# Fitting a nanobody to an ArsR family regulator

A tryptophan on a helix is the only aromatic residue at this binding site, which also includes strands bearing aliphatic and charged side chains. The target is an ArsR family transcriptional regulator from Streptomycetaceae, possibly a single domain of it.

Target sequence: MDFRITAEEEAFVFRLAELLDDGTQPLETQLVEELGPDIRQQLEGLKAKGWILVREAADGMMVVDLTGPAWKAVRSRRDVGR

Starting nanobody: QVQLQESGGGLVQAGGSLRLSCTTSGRTDSIYLLSWFRQAPGEEREFVGAIRLRDGNTYYADSVKGRFTISRDNAKNTFYLQMNSLKTEDTAVYYCAADLPNEDGTSLEEAYWGQGTQVTVSS

In silico complex, binder last:
């Protein structure tokens, strides 16, 4: 896993974590509606860095989960308020 | 490689209960998700429910919520589908499935499937 992510990637990861905690596995098309275009490129970037676990669905990429290390990183940052 | 074996299917009257089992073997420590699907004759395979192994969270199709419950016994490498308040519409072959990540851990590969167990609900 590559821990170096941009501030924009970090914000995206936190939003994915919120959706996953609520029981949603976000689909690419749903994320485009909420967050705007270019979601596929952001998902591919996080996947390549080892932050997300995905499945390709008929309607695009689905975020199944964050990876274990990514959950650890997200929860650590939530605890310190950043 | 993961092998899955369903058991516990049979004939039951409407309103009755039945518990299915799925025993897993092989690379069971790598499994991300264990699921139940069902298929009635002439229909496509339908999602029934799943358990995510990292935290034990369960998920159900709307058609079975409140009637079906998934549970797991880690010591036996077995997970279960408890089916209550059965309806004739629940008649199907029930399959268990396992999803595992690919080598780099970023994508789920094609699922491993059991051979299925028949559940028949009579009126």
């Amino acid at each position: 896993m590559d821990f170096r992510i941009t501030a924009e990637e970090e914000a995206f990861v936190f939003r994915l974590a919120e959706l996953l905690d609520d029981g949603t596995q976000p689909l690419e098309t749903q994320l485009v509606e909420e967050l705007g275009p270019d979601i596929r490129q952001q998902l591919e970037g996080l996947k390549a860095k080892g932050w997300i676990l995905v499945r390709e669905a008929a309607d695009g990429m689905m975020v199944v989960d964050l990876t274990g290390p990514a959950w650890k990183a997200v929860r650590s940052r939530r605890d310190v308020g950043r | 490689q993961v092998q899955l074996q369903e058991s516990g299917g049979g004939l039951v009257q409407a309103g009755g209960s039945l518990r299915l089992s799925c025993t897993t073997s092989g690379r069971t420590d790598s499994i991300y998700l264990l699921s139940w699907f069902r298929q009635a004759p002439g229909e496509e395979r339908e999602f029934v429910g799943a358990i995510r192994l990292r935290d034990g969270n369960t998920y159900y199709a709307d058609s079975v919520k409140g009637r079906f419950t998934i549970s797991r016994d880690n010591a036996k490498n077995t997970f279960y589908l408890q089916m209550n308040s059965l309806k004739t519409e629940d008649t199907a072959v029930y399959y268990c499935a396992a999803d595992l990540p690919n080598e780099d851990g970023t994508s789920l590969e094609e699922a491993y499937w059991g051979q299925g167990t028949q559940v028949t609900v009579s009126s």

Structures and outcomes alike come from computation, so every verdict reflects a predicted interface rather than a measured affinity. Numbering is sequential along each chain and follows no antibody scheme.

All three binding loops initially meet the target. Binder Tyr32 in CDR1 and Arg54 in CDR2 converge on target Asp65. In CDR3, Asp99 pairs with target Arg55, while Thr106 and Leu108 form backbone hydrogen bonds with target Val54. This design is the first running best.

## Trial 1: Ser107Gly

Ser107Gly comes out far behind in the prediction. The CDR3 serine only grazes target Lys47, Leu53 and Val54, yet the glycine variant has no reliable pose. Such light contacts explain little, though glycine may loosen the backbone between the residues that bond to target Val54.

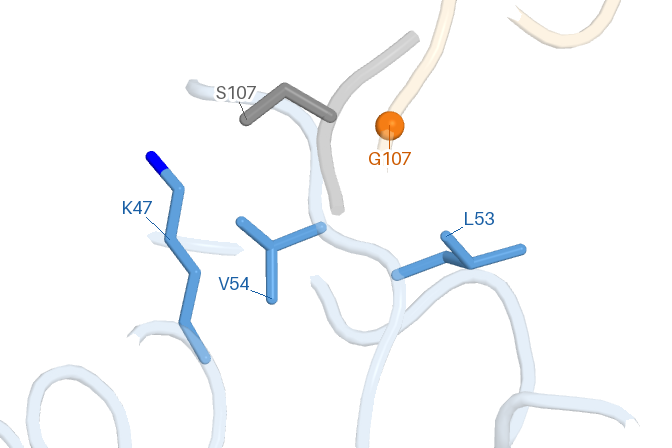
Ser107Gly beside target Lys47, Leu53 and Val54, with the old side chain gray, the new residue orange and target residues blue. Here and below, any dashes link polar atoms that lie close in one sampled model; the text goes by what most predictions agree on, which may be fewer bonds.

## Trial 2: Tyr32Val + Arg54Tyr

Tyr32Val + Arg54Tyr falls far behind and cannot be placed with confidence. Binder Tyr32 normally lies against target Leu53 and Val64 and hydrogen-bonds to Asp65, while binder Arg54 rests on target Trp71 and forms a salt bridge with Asp65. The pair removes a ring at one position and a positive charge at the other, so neither mutation alone can be blamed.

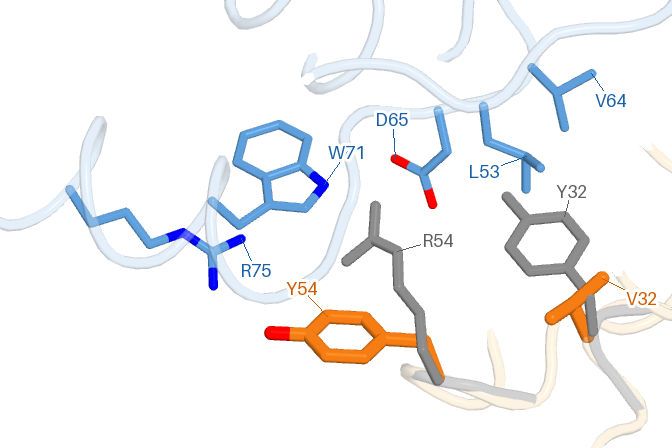
Tyr32Val + Arg54Tyr laid onto the earlier pose, with target Leu53, Val64, Asp65, Trp71 and Arg75.

## Trial 3: Asp29Ser + Ala111Gln

Asp29Ser + Ala111Gln finishes about level with the running best and is not kept. Binder position 29 makes no lasting contact either way, while Gln111 newly brushes target Arg55 and Glu56. The pose shifts, bringing binder Leu33, Phe37 and Phe47 onto target Val64, Arg55 and Met62, respectively. Losing the backbone bonds to target Val54 and the packing on Lys47 may cancel these gains.

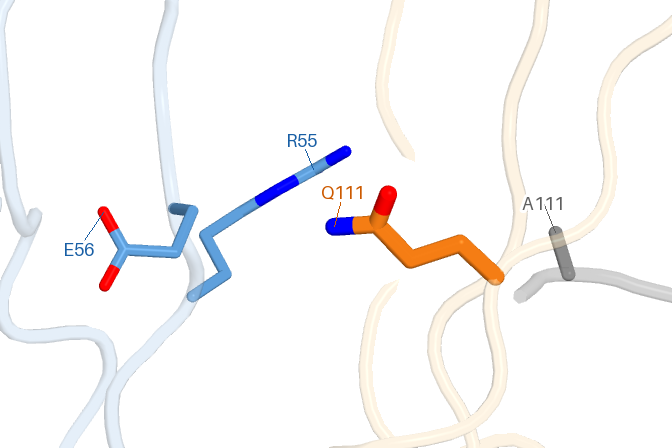
Ala111Gln beside target Arg55 and Glu56.

## Trial 4: Arg54His

The prediction puts Arg54His far behind. Where arginine engages target Asp65 and Trp71, histidine yields no dependable complex. Shorter and mostly neutral, it probably cannot maintain the salt bridge, which seems to matter more than any repulsion between arginine and nearby target Arg75.

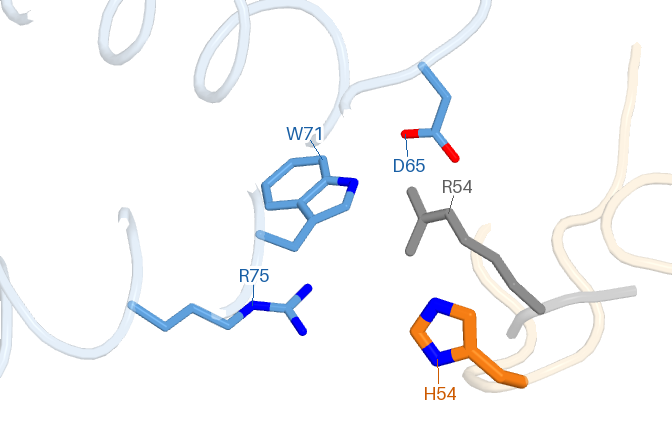
Arg54His with target Asp65, Trp71 and Arg75.

## Trial 5: Tyr59Thr

Tyr59Thr leaves the prediction essentially unchanged and is not carried forward. A faint contact between this CDR2 position and target Gly23 disappears. Elsewhere, binder Ser107 gains a hydrogen bond to target Lys47 and binder Leu108 leaves target Arg55, apparently an even exchange.

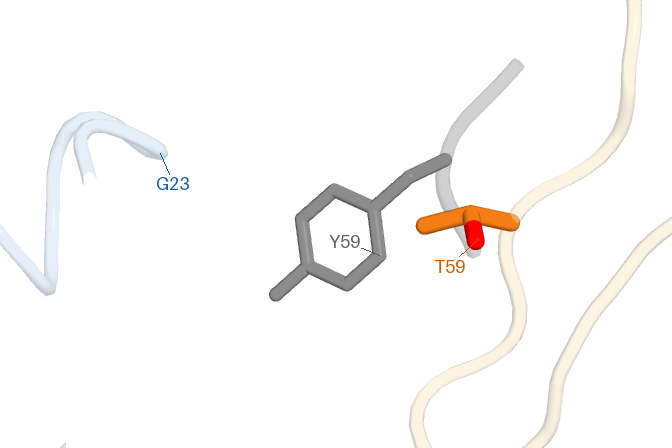
Tyr59Thr near target Gly23.

## Trial 6: Thr106Ile

With Thr106Ile, the design drops far behind. Threonine lies against target Lys47 and bonds through its backbone to Val54, whereas the variant's placement is uncertain. Isoleucine keeps the branch near the backbone but adds bulk and lacks the hydroxyl, which may suit the lysine's surroundings poorly.

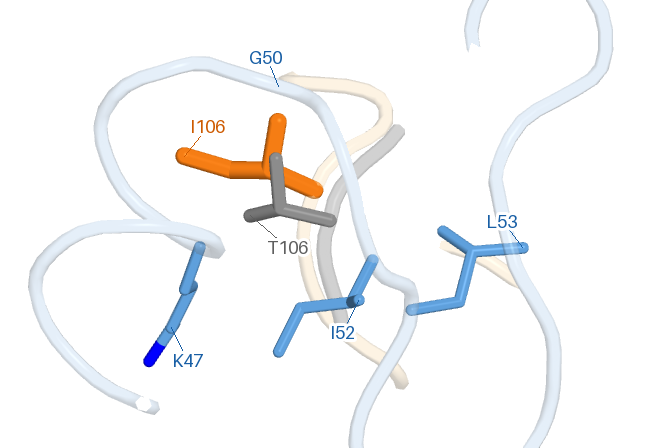
Thr106Ile among target Lys47, Gly50, Ile52 and Leu53.

## Trial 7: Asp99Trp

Asp99Trp trails the running best by a wide margin. Aspartate forms a salt bridge with target Arg55, and no credible pose emerges with tryptophan in its place. The lost charge, the large ring or both could be responsible.

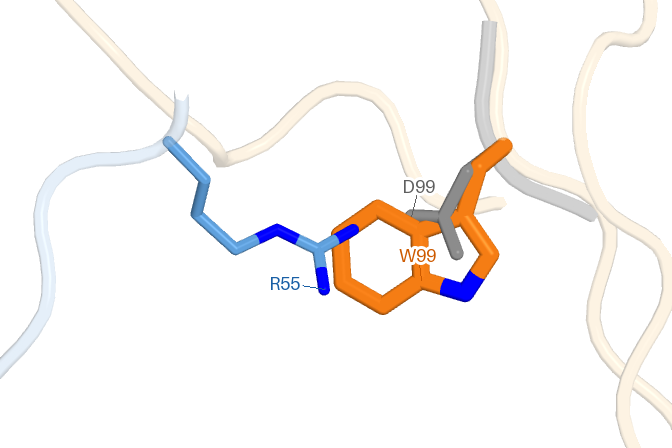
Asp99Trp superimposed on the earlier pose, beside target Arg55.

## Trial 8: Gly105Trp

Gly105Trp lands far behind in the prediction. This CDR3 glycine only skims target Leu53 and Thr67, and the variant has no well-defined position on the target. There may be too little room for tryptophan, or the loop may need backbone angles that favor glycine.

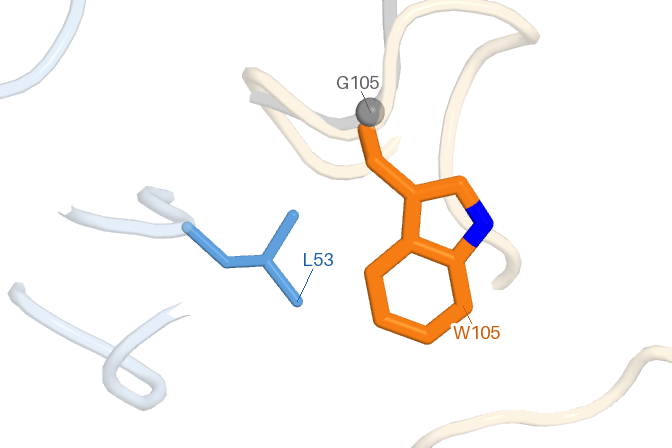
Gly105Trp next to target Leu53.

## Trial 9: Ser107Lys

Ser107Lys puts the design far behind. Serine's light contacts with target Lys47, Leu53 and Val54 give way to a model too uncertain to interpret. A long, positive side chain is plausibly unwelcome so near the target's own lysine.

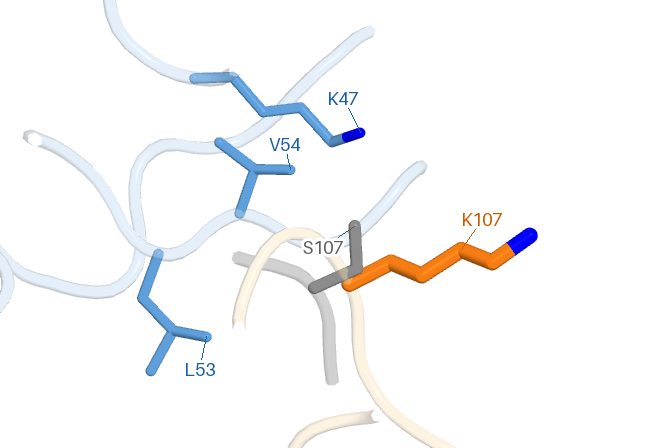
Ser107Lys laid onto the earlier pose, with target Lys47, Leu53 and Val54.

## Trial 10: Leu108Ile

Leu108Ile comes out far behind, without a trustworthy pose. Leucine sits against target Leu53, Arg55 and Val64 while its backbone bonds to Val54. Isoleucine is similarly hydrophobic but branches closer to the backbone, which suggests that shape matters here.

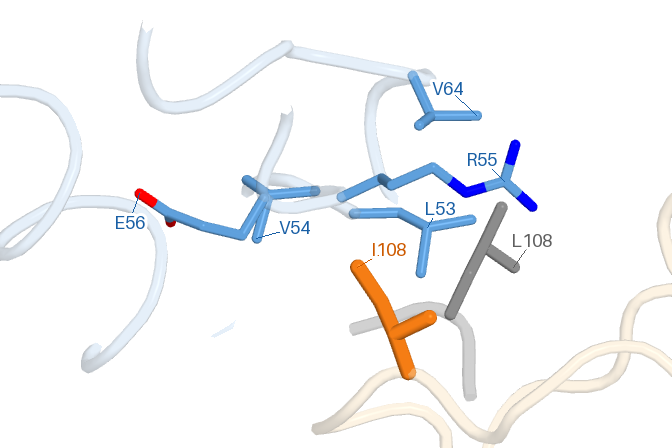
Leu108Ile overlaid on the earlier pose, with target Leu53, Val54, Arg55, Glu56 and Val64.

## Trial 11: Ser107Arg + Ala111Trp

Ser107Arg + Ala111Trp falls behind, leaving the starting design as the running best. Neither new side chain holds a steady contact, and the pose shifts, with binder Leu108 losing its packing on target Leu53 and Arg55. That loss may explain the result, but it cannot be assigned to either mutation.

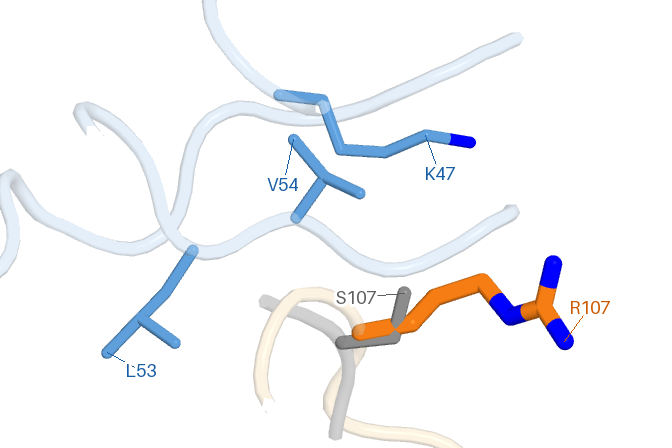
Ser107Arg near target Lys47, Leu53 and Val54.

## Trial 12: Asp99Glu + Ser107Thr

Asp99Glu + Ser107Thr comes out ahead in the prediction, and both mutations are carried forward. The longer glutamate preserves the salt bridge to target Arg55, and threonine, with its extra methyl group, settles against target Val54, which serine only grazes. Binder Pro101 gains contact with target Leu53 as binder Leu108 leaves target Arg55. Either mutation, or both, could supply the benefit.

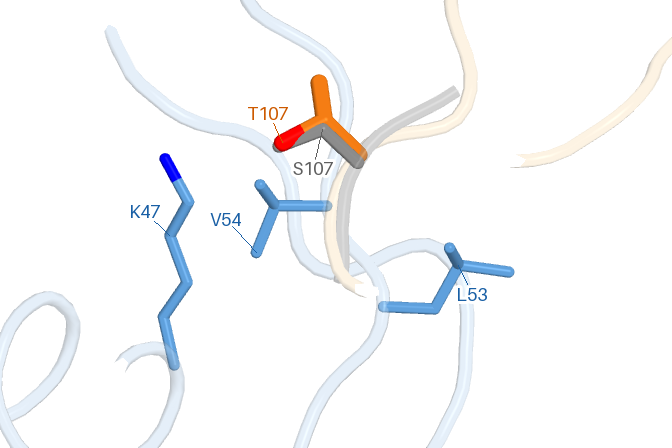
Ser107Thr with target Lys47, Leu53 and Val54.

## Trial 13: Tyr59Lys

Tyr59Lys moves ahead and becomes part of the running best. Neither tyrosine nor lysine touches the target steadily in this background. The mutation trades an aromatic ring for a flexible, positive side chain, but the contacts do not explain the gain.

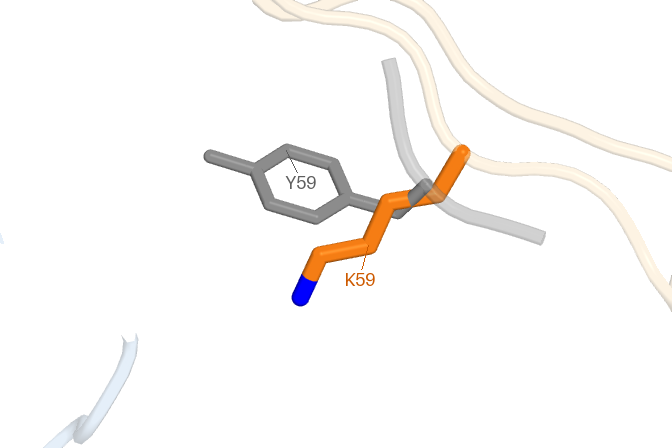
Tyr59Lys, with no target residue close enough to draw.

## Trial 14: Thr107Ile

Thr107Ile finishes behind, so threonine stays. Threonine rests on target Val54, whereas isoleucine meets Leu53 and Val64. The backbone bond from binder Thr106 to target Val54 is lost, and new ones form from binder Gly105 and Ile107. Binder Asp104 gains a salt bridge to target Lys47, but binder Thr106 leaves that lysine and binder Leu108 leaves target Leu53. The larger hydrophobic group appears to draw the loop into a less favorable alignment.

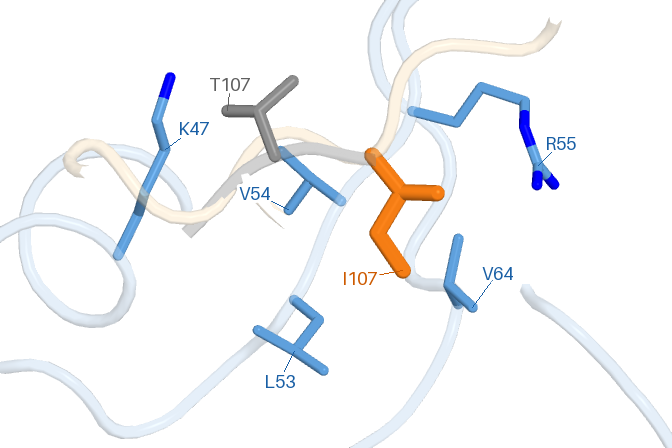
Thr107Ile among target Lys47, Leu53, Val54, Arg55 and Val64.

## Trial 15: Arg54Asp

Arg54Asp sends the design far behind. Arginine's contacts with target Asp65 and Trp71 are replaced by a slight touch on Gly68, and binder Pro101 leaves target Leu53. New salt bridges, from binder Arg52 to target Asp65 and binder Asp104 to target Lys47, do not compensate. A short acid is probably a poor partner for the target's aspartate.

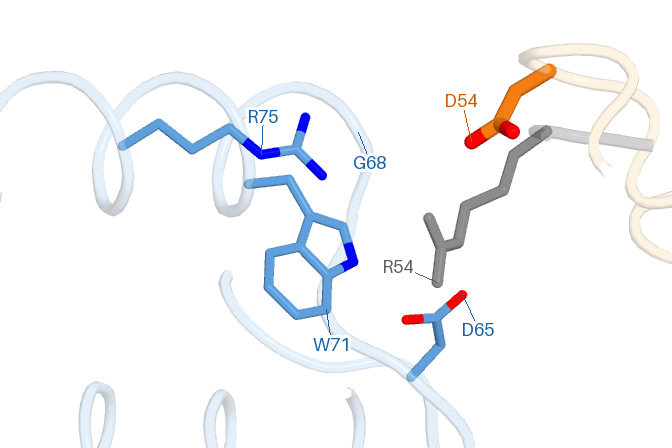
Arg54Asp with target Asp65, Gly68, Trp71 and Arg75.

## Trial 16: Thr106Tyr

The prediction places Thr106Tyr ahead, and it joins the running best. Tyrosine keeps the contact with target Lys47 and the backbone bond to Val54 while extending to Gly50, Leu53 and Thr67. Target Lys47 also gains a salt bridge from binder Asp104 and a hydrogen bond from binder Thr107, although binder Pro101 and Leu108 leave target Leu53. A flat ring with a polar tip may cover this surface in a way that isoleucine cannot.

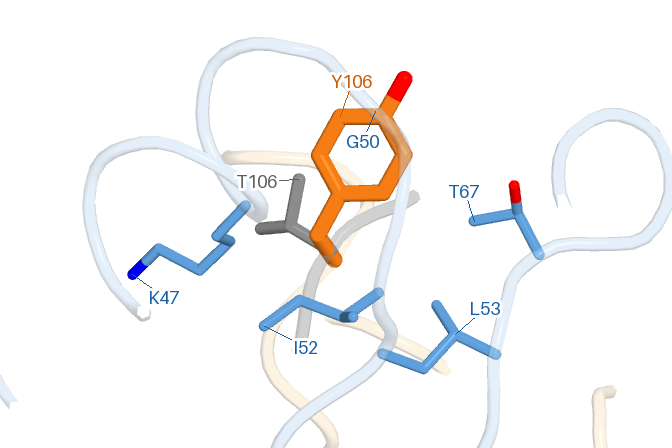
Thr106Tyr among target Lys47, Gly50, Ile52, Leu53 and Thr67.

## Trial 17: Arg54Leu

Arg54Leu comes out behind and is dropped. Leucine still rests on target Trp71 but gives up Asp65. Binder Arg52 takes over that salt bridge, while coming close to the like charge of target Arg75. Hydrophobic contact seems to replace only part of what arginine provides.

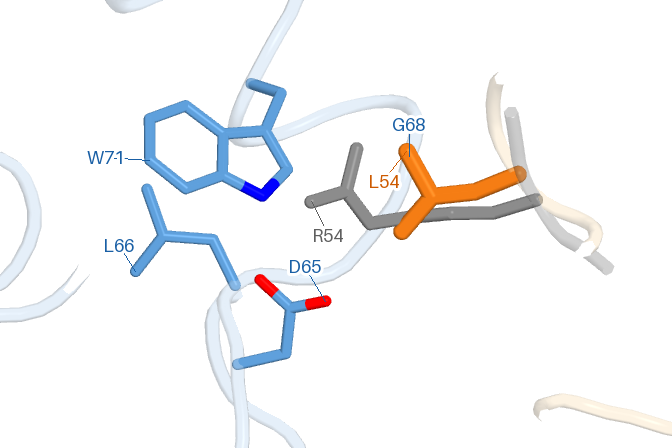
Arg54Leu beside target Asp65, Leu66, Gly68 and Trp71.

## Trial 18: Leu108Asp

Leu108Asp ends far behind the running best. Leucine lies against target Val64 and bonds to the Val54 backbone, whereas the aspartate variant finds no convincing pose. Placing a carboxylate on this nonpolar patch would probably cost both packing and hydration.

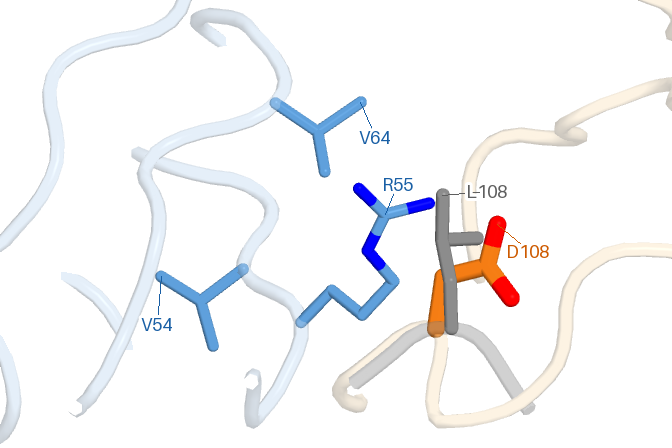
Leu108Asp with target Val54, Arg55 and Val64.

## Asp99Glu + Ser107Thr + Tyr59Lys + Thr106Tyr

The best design overall combines these mutations. It comes out far ahead of the start in the prediction, with a confidently modelled interface.

Final nanobody: QVQLQESGGGLVQAGGSLRLSCTTSGRTDSIYLLSWFRQAPGEEREFVGAIRLRDGNTKYADSVKGRFTISRDNAKNTFYLQMNSLKTEDTAVYYCAAELPNEDGYTLEEAYWGQGTQVTVSS

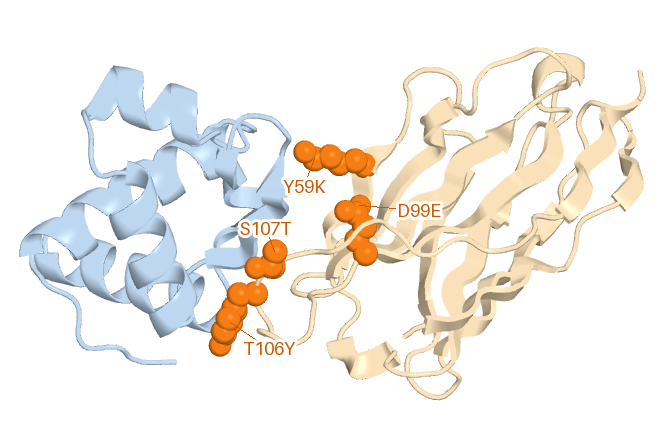
The whole final complex, with the target pale blue, the binder pale orange and side chains that differ from the start as orange spheres.

## What this target wants from a binder

The predictions favor a CDR3 that pairs with the strand at target Val54 through the backbone of binder positions 106 and 108. Among the residues tried, they prefer tyrosine at 106, spreading from target Lys47 to Thr67, and leucine at 108, against target Val64. Between these they favor a small hydroxyl-bearing residue, threonine in the final design.

Around that segment, they favor complementary charges: binder Glu99 faces target Arg55, binder Asp104 faces target Lys47, and binder Arg54 reaches both target Asp65 and Trp71. Binder Tyr32 adds packing on target Leu53 and Val64 and a hydrogen bond to Asp65, though it is never tested alone. Lysine is preferred at binder position 59 for reasons the contacts do not reveal.

The predictions disfavor replacing binder Arg54, putting tryptophan at binder positions 99 or 105, introducing glycine or a long positive side chain at 107, and placing an acid at 108. Isoleucine falls behind at 106, 107 and 108 alike, which suggests that this strand rewards a matching shape more than hydrophobicity alone.